User: What surface of the chaperone DnaK does this antibody Fv cover?

Target: MRSNEIFYIKQELELIKNELLHRLFSEPISSTDIEQHHSIFEETNKHHILVEDMQNDLYDIEIALQKIDHGLFGYCEVTGQAIPIEKLKVLPTGRTLEDFSFVRNHY

Starting Fv: VH: EVQLVQSGAEVKKPGSSVKVSCKASGGIDRFEVFSWVRQAPGQGLEWMGVILPMVSYTDYAQKFQGRVTITADESTSTAYMELSSLRSEDTAVYYCARVKVDNGDEVFAYWGQGTLVTVSS VL: NFMLTQPHSVSESPGKTVTISCTRSSGSIRSYAVQWYQQRPGSAPTTVIYRNDKRFSGVPDRFSGSIDSSSNSASLTISGLKTEDEADYYCQSKDDSTGENVFGGGTKLTVL

Predicted structure:
Amino acid sequence: MRSNEIFYIKQELELIKNELLHRLFSEPISSTDIEQHHSIFEETNKHHILVEDMQNDLYDIEIALQKIDHGLFGYCEVTGQAIPIEKLKVLPTGRTLEDFSFVRNHY
Amino acid sequence: EVQLVQSGAEVKKPGSSVKVSCKASGGIDRFEVFSWVRQAPGQGLEWMGVILPMVSYTDYAQKFQGRVTITADESTSTAYMELSSLRSEDTAVYYCARVKVDNGDEVFAYWGQGTLVTVSS
Amino acid sequence: NFMLTQPHSVSESPGKTVTISCTRSSGSIRSYAVQWYQQRPGSAPTTVIYRNDKRFSGVPDRFSGSIDSSSNSASLTISGLKTEDEADYYCQSKDDSTGENVFGGGTKLTVL
Repeated sequence: MRSNEIFYIKQELELIKNELLHRLFSEPISSTDIEQHHSIFEETNKHHILVEDMQNDLYDIEIALQKIDHGLFGYCEVTGQAIPIEKLKVLPTGRTLEDFSFVRNHY
Repeated sequence: EVQLVQSGAEVKKPGSSVKVSCKASGGIDRFEVFSWVRQAPGQGLEWMGVILPMVSYTDYAQKFQGRVTITADESTSTAYMELSSLRSEDTAVYYCARVKVDNGDEVFAYWGQGTLVTVSS
Repeated sequence: NFMLTQPHSVSESPGKTVTISCTRSSGSIRSYAVQWYQQRPGSAPTTVIYRNDKRFSGVPDRFSGSIDSSSNSASLTISGLKTEDEADYYCQSKDDSTGENVFGGGTKLTVL
């Protein structure tokens, strides 16, 4: 795995991490959402799914960043096979070769 | 049901540091968010900072930046607040809270019993 | 400096209705949700209202919250006032410039 490409992937992941943290902690709540009276503790299915998706994405990014820091990034967790860098550029949080089954090699 | 149990009262000298603990029980998950709020005698509530341990995210009120450090131990579901260079105006009850976060909305849903820190010369 | 301004104290008789205001100094009351906390003497705060108007679990129906865009403020309304409602009440929201959590100065409710 080329170290300069891993460095740029790490920078992208850190930017996405910071954006997700901003959405969770800092983004103003739209007046429509407040007026719909959504309960954080009794969320509608739609709103709950959105928050859960952001939380899951944040977790996946943290795992990918930890792998980069420990020299483990770029390998399938099931098979141990190297994942092509061009696929990792598209989906840097992918953990198994199966996660890339829909990722195509076209630019 | 979430319960937050804080460490006992402390008496400190000016210039020293204090570290208060906050142990959470019931409802432990990887998105636990803790916050610290203090209240000086006869005064209102003052936010100090927040931690999301899962991603090592912290944010501190500007007033405390450089003096406060908030940490956590996920294995014990315990948050910590350390305040350094203590002054007499740091005498307060220090509360931890379990926070529910949603799109910039921070709800201090559950509060610890508070820890009195007295700074006296 | 961003502030949430509350009256220092309010008083009212049992059975009556009281309203406690919380006014933002900057940014829109509609953009940052307002929470309300009750603190009885010698106790930790407890959540009464979150997200402007939602009652926390176990909070009686006589507690309600609202916002008013024209005055840029939130209100906590307690109807059918009881002596057990005597406490300090704090609003909380975010500073629109720093993103910090800010509490109002607090309102002492006395039930005569």

Expert: It covers a largely hydrophobic helical patch, including target Leu21, Leu24, Phe25, Leu58 and Tyr59, and the loop around Pro28 and Ile29. Numbering is sequential along each chain. All structures and outcomes here are model predictions, so experiments might show something different.

User: What does VH N103H do?

Expert: Asn103 only brushes the target, including Leu24 and Met54. Predicted affinity increases, making this design the parent. Histidine packs against target Met54, VH Asp102 meets target Val51, and VH Gly104 gains a backbone hydrogen bond with target Glu27, though VH Glu106 leaves target Phe25. The ring may seat the loop better.

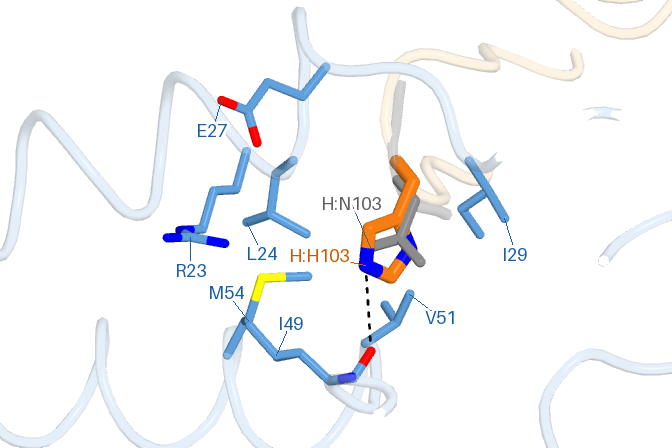
VH N103H near target Leu24 and Met54, with the old side chain gray, the new orange and target residues blue. The close-ups each come from a single predicted structure, whose polar contacts are dashed; the text counts only contacts that most of the models share.

User: And VH D102S/H103N?

Expert: Asp102 and His103 rest on target Val51 and Met54. The pair underperforms in silico, with no reliable pose. Undoing the histidine may contribute.

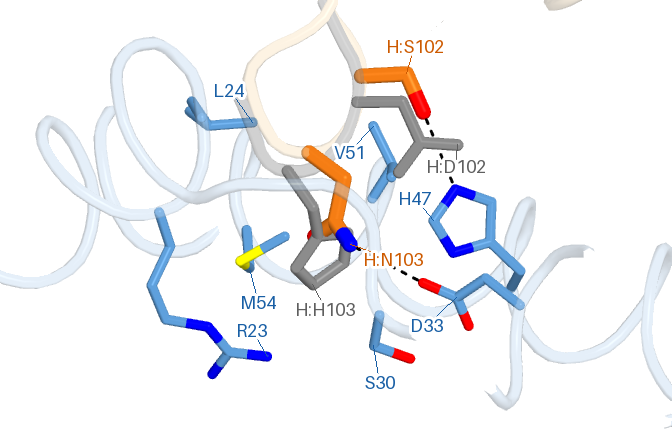
VH D102S/H103N near target Val51 and Met54.

User: What about VL S31E/Y32R?

Expert: Ser31 grazes target Pro28 and Ile29, while Tyr32 lies against Pro28 and hydrogen-bonds to the Ser26 backbone. The modelled interaction gets much weaker, and placement becomes uncertain. Two charged residues may poorly replace ring-on-proline packing.

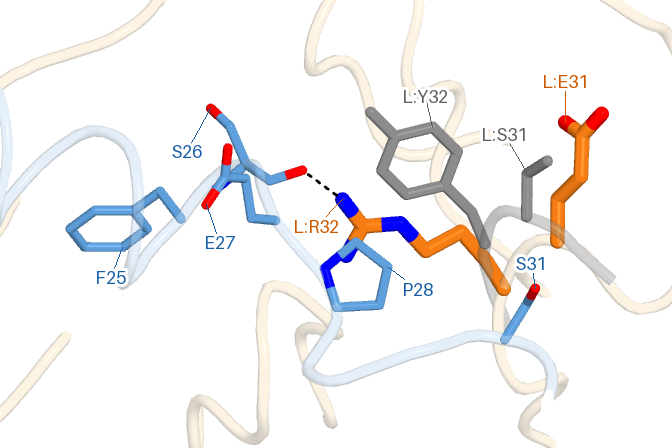
VL S31E/Y32R near target Ser26 and Pro28.

User: How does VH G104W fare?

Expert: Gly104 makes backbone hydrogen bonds with target Leu24 and Glu27. Tryptophan is predicted to be damaging. No clear pose emerges, but this turn may need glycine's small size or flexibility.

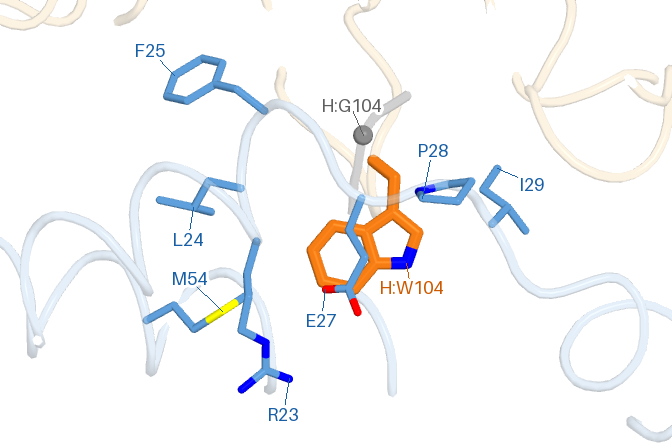
VH G104W near target Leu24 and Glu27.

User: And VH V55W/H103V?

Expert: Val55 touches target Lys17, Leu21, Leu58 and Glu62, and His103 touches target Met54. Predicted affinity decreases sharply, without a dependable pose. Tryptophan may crowd the helices, though either edit could be responsible.

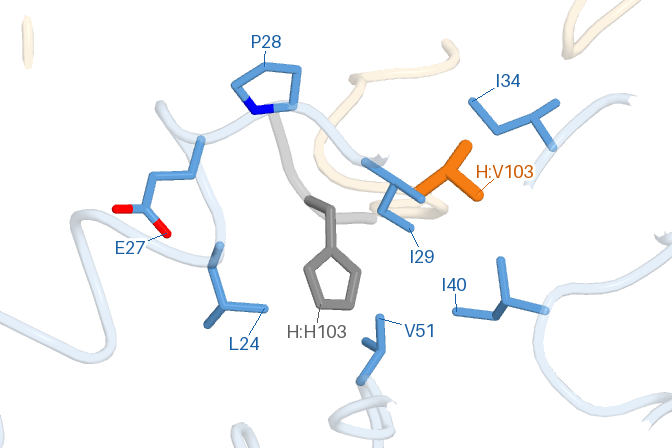
VH H103V, laid onto the parent's pose, near target Leu24 and Val51.

User: What about VH V33Y with VL R30N?

Expert: Val33 sits against target Phe25, and Arg30 forms a salt bridge with target Glu35. The design underperforms badly in silico and cannot be placed confidently. Crowding at Phe25 and the lost charge are both plausible causes.

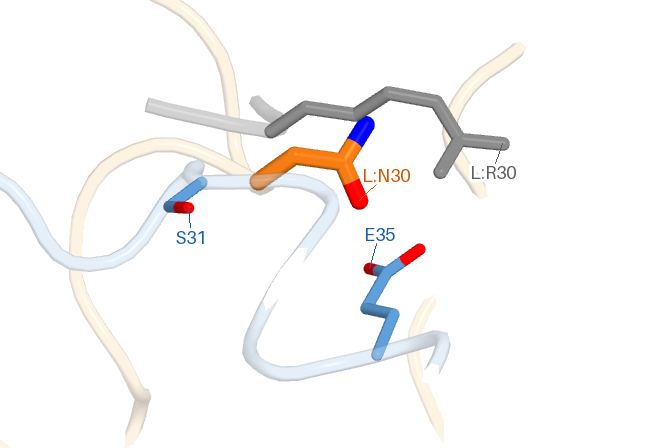
VL R30N near target Ser31 and Glu35.

User: What happens with VH D102T/H103S/D105S?

Expert: Asp102 and His103 contact target Val51 and Met54; Asp105 has no steady partner. The modelled interaction gets stronger, and all three edits carry forward. Thr102 and Ser103 touch only lightly, and Ser105 stays free. VH Glu106 regains target Phe25, while VH Gly104 loses both backbone bonds. These contacts hardly explain the gain; shedding two negative charges near an acidic surface might.

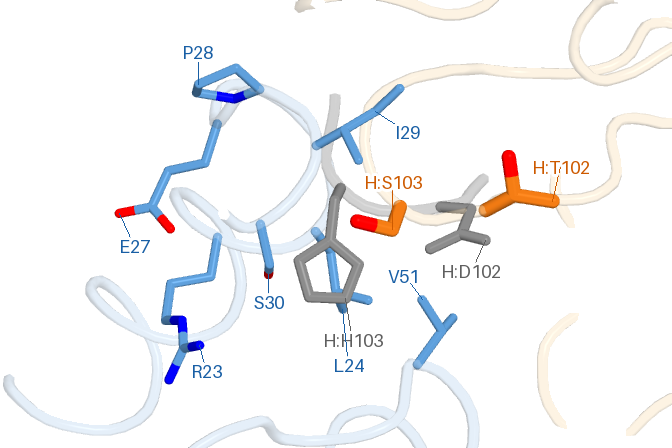
VH D102T/H103S near target Leu24, Ile29 and Val51.

User: And VH F31P/G104A?

Expert: Phe31 leans on target Gln55 and Asn56, and Gly104 now skims target Glu27, Pro28 and Ile29. The pair is predicted to be very damaging, leaving the pose unresolved. Both edits restrict the backbone, which may distort their loops.

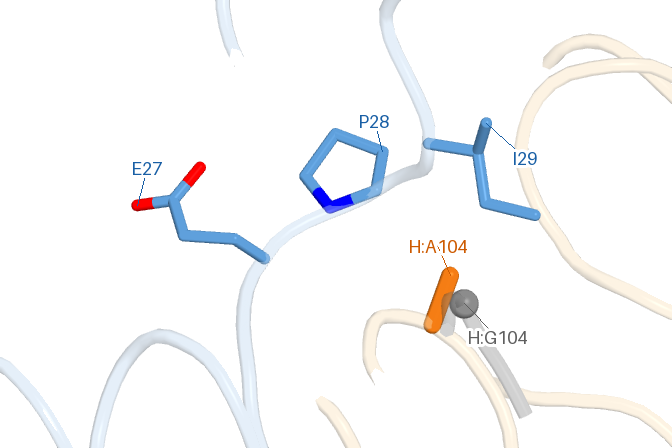
VH G104A near target Glu27, Pro28 and Ile29.

User: What does VL K94I do?

Expert: Lys94 hydrogen-bonds to the backbone of target Phe25. Predicted affinity decreases steeply, and no trustworthy pose remains. Isoleucine's side chain cannot donate that bond, suggesting it is an important anchor.

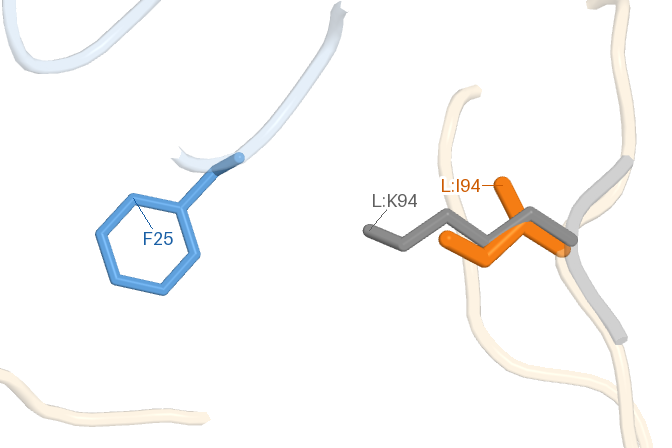
VL K94I beside target Phe25.

User: How about VH F31N with VL R30Q?

Expert: Phe31 contacts target Gln55 and Asn56, while Arg30 now only grazes target Ile29. The edits are predicted to be tolerated, with about the same result, so the parent stays. Asn31 keeps Gln55 and adds a backbone hydrogen bond to it, Gln30 still grazes Ile29, and VL Arg51 bonds to target His47. Polar contacts may offset the lost ring.

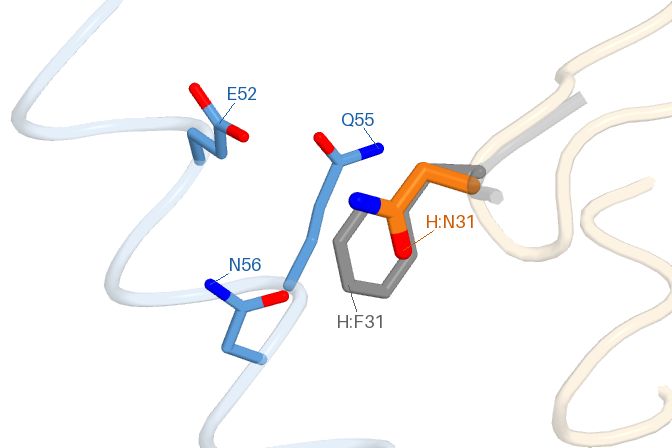
VH F31N near target Gln55 and Asn56, with the parent laid onto the new pose.

User: And VH G104F?

Expert: Gly104 lightly touches target Glu27, Pro28 and Ile29. The modelled interaction gets far weaker, with no settled pose. As with tryptophan, bulk or lost flexibility may be the problem, even without the earlier backbone bonds.

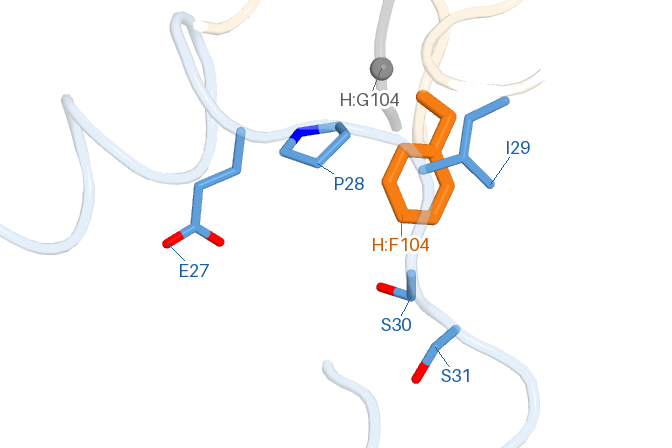
VH G104F, laid onto the parent's pose, near target Glu27, Pro28 and Ile29.

User: What about VH I28T/V55A?

Expert: Ile28 has no steady contact, and Val55 meets target Lys17, Leu58 and Glu62. This design outperforms the parent in silico and replaces it. Ala55 keeps Leu58 and hydrogen-bonds through its backbone to Lys17, while VH Phe31 trades target Asn56 for Leu58. A smaller residue may let the loop settle closer, though Thr28, still without a partner, could help indirectly.

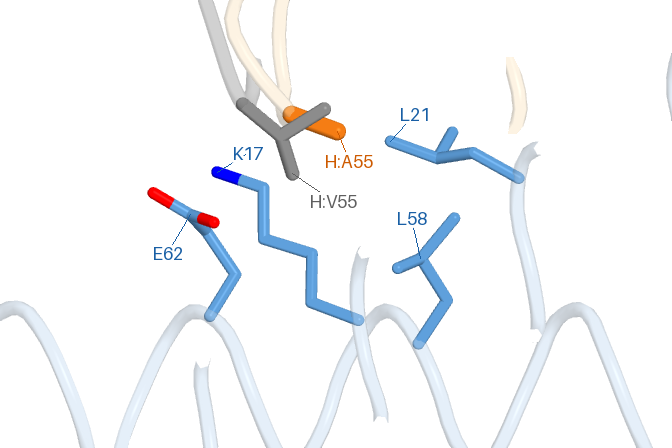
VH V55A near target Lys17, Leu58 and Glu62.

User: How does VH E106L fare?

Expert: Glu106 lies against target Phe25. Predicted affinity decreases. Leucine touches the same ring, so the contacts do not explain the loss.

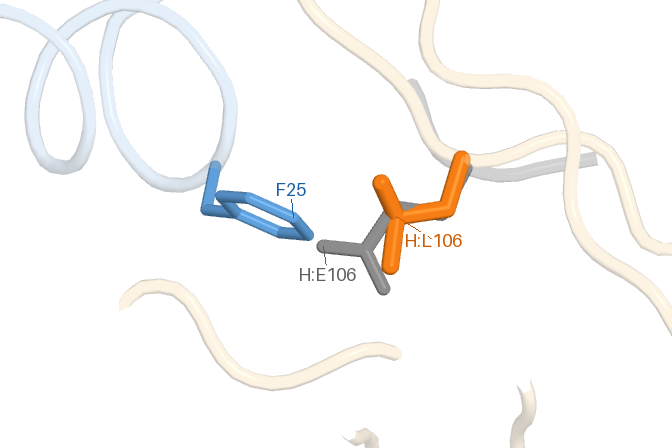
VH E106L beside target Phe25.

User: And VH M54Y/A55N?

Expert: VH Met54 covers target Leu58 and Tyr59, while Ala55 engages target Lys17 and Leu58. The modelled interaction gets weaker. The pose changes, with Tyr54 on target Ile16 and Pro92, and Asn55 bonding to the backbones of target Lys89 and Val90. The larger, more polar pair probably fits the original patch poorly.

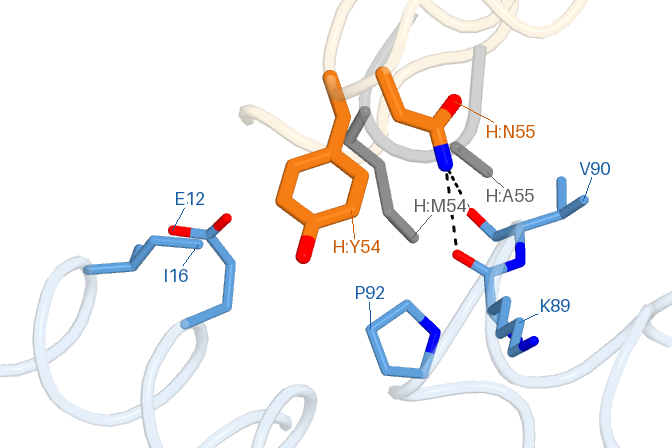
VH M54Y/A55N near target Ile16, Lys89 and Pro92, with the parent laid onto the new pose.

User: What happens with VH V33I/Y57L?

Expert: Both original residues touch target Phe25, and Tyr57 also reaches target Leu21. The edits are predicted to be highly damaging, and no convincing pose appears. Both replacements are hydrophobic, so shape probably matters here too.

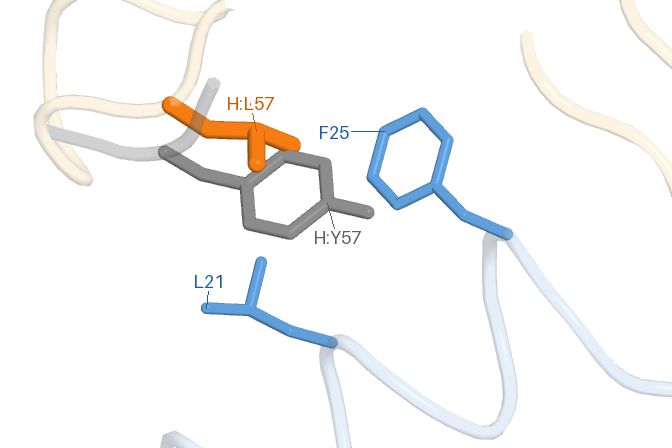
VH Y57L near target Leu21 and Phe25.

User: And VH G104K/E106V?

Expert: Gly104 skims the target loop around Pro28, and Glu106 contacts target Phe25. The design underperforms severely in silico, its placement unclear. That echoes earlier losses at both positions, without showing which edit matters more.

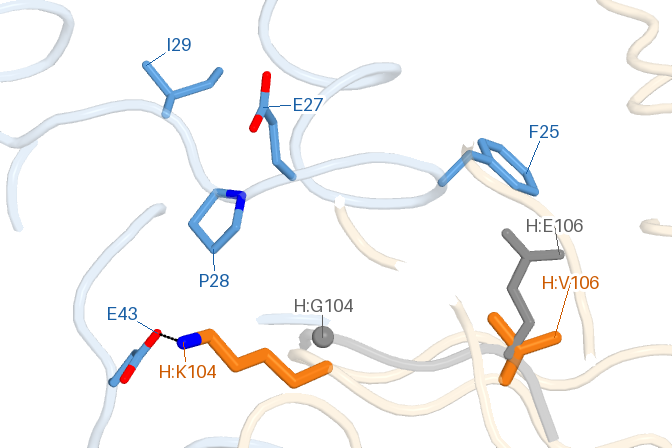
VH G104K/E106V near target Phe25, Glu27 and Pro28.

User: What about VH V50M/L52Y/M54W?

Expert: Val50 brushes target Phe25, Leu52 packs against it, and VH Met54 covers target Leu58 and Tyr59. Predicted affinity decreases greatly, with no reliable pose. Three larger side chains may overfill the interface.

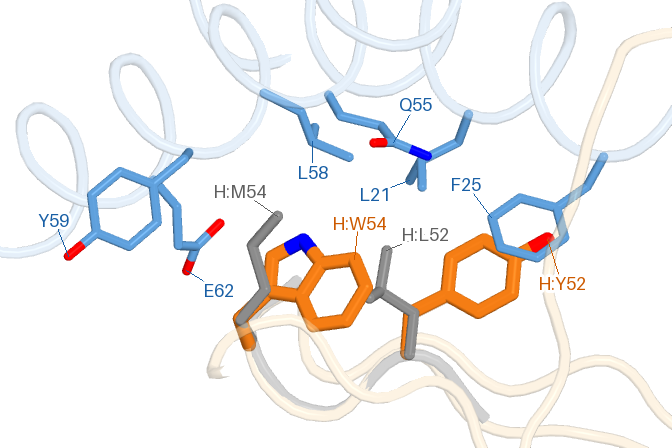
VH L52Y/M54W, laid onto the parent's pose, near target Phe25, Leu58 and Tyr59.

User: And VL S31W/G99A?

Expert: VL Ser31 shares a backbone hydrogen bond with target Ile29, and Gly99 grazes target Phe25. The pair is predicted to be advantageous and is kept. Trp31 retains the backbone bond, Ala99 packs against target Ser26, and VL Tyr32 bonds to that serine's backbone. A snugger fit there may explain the gain, though neither edit is isolated.

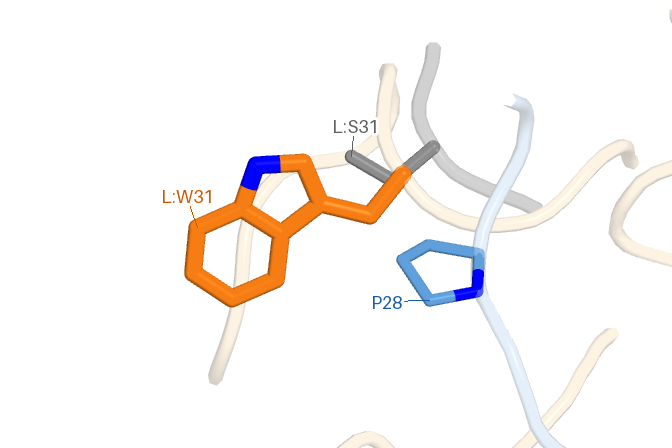
VL S31W beside target Pro28.

User: Which design is best overall?

Expert: That latest one: VH: EVQLVQSGAEVKKPGSSVKVSCKASGGTDRFEVFSWVRQAPGQGLEWMGVILPMASYTDYAQKFQGRVTITADESTSTAYMELSSLRSEDTAVYYCARVKVTSGSEVFAYWGQGTLVTVSS VL: NFMLTQPHSVSESPGKTVTISCTRSSGSIRWYAVQWYQQRPGSAPTTVIYRNDKRFSGVPDRFSGSIDSSSNSASLTISGLKTEDEADYYCQSKDDSTAENVFGGGTKLTVL

It carries VH I28T/V55A/D102T/N103S/D105S and VL S31W/G99A, and far outperforms the start in silico. Its confidently modelled interface also has hydrogen bonds from VH Ser103 to target Asp33 and from VH Arg30 to target Asn56.

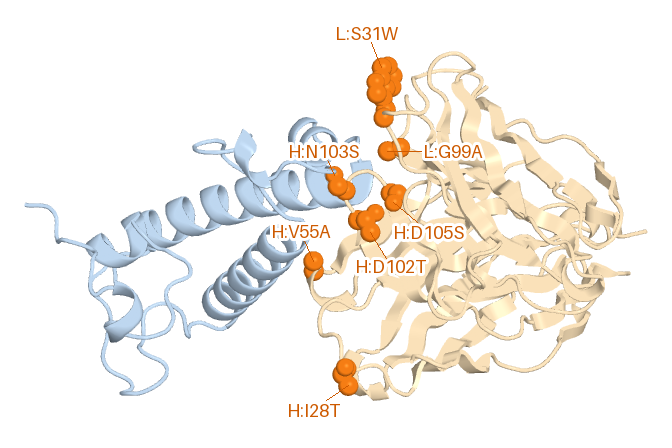
The final complex, with the target pale blue, the binder pale orange and side chains that differ from the start as orange spheres.

User: What does this target want from a binder?

Expert: The predictions favor enclosing target Phe25 with closely fitted hydrophobic side chains, VH Val33, Leu52, Tyr57 and Val101, alongside VH Glu106, while VL Lys94 donates a hydrogen bond to its backbone. Around target Leu58, they favor flexible VH Met54 and small VH Ala55. Along the target's Ser26 to Ile29 stretch, they favor aromatic VL Tyr32, small VL Ala99 and a backbone bond from VL position 31. Small, neutral polar residues do well together at VH 102, 103 and 105.

They argue against replacing VH Gly104, putting aliphatic residues at VL 94 or VH 106, and combining bulkier side chains against target Phe25 and Leu58.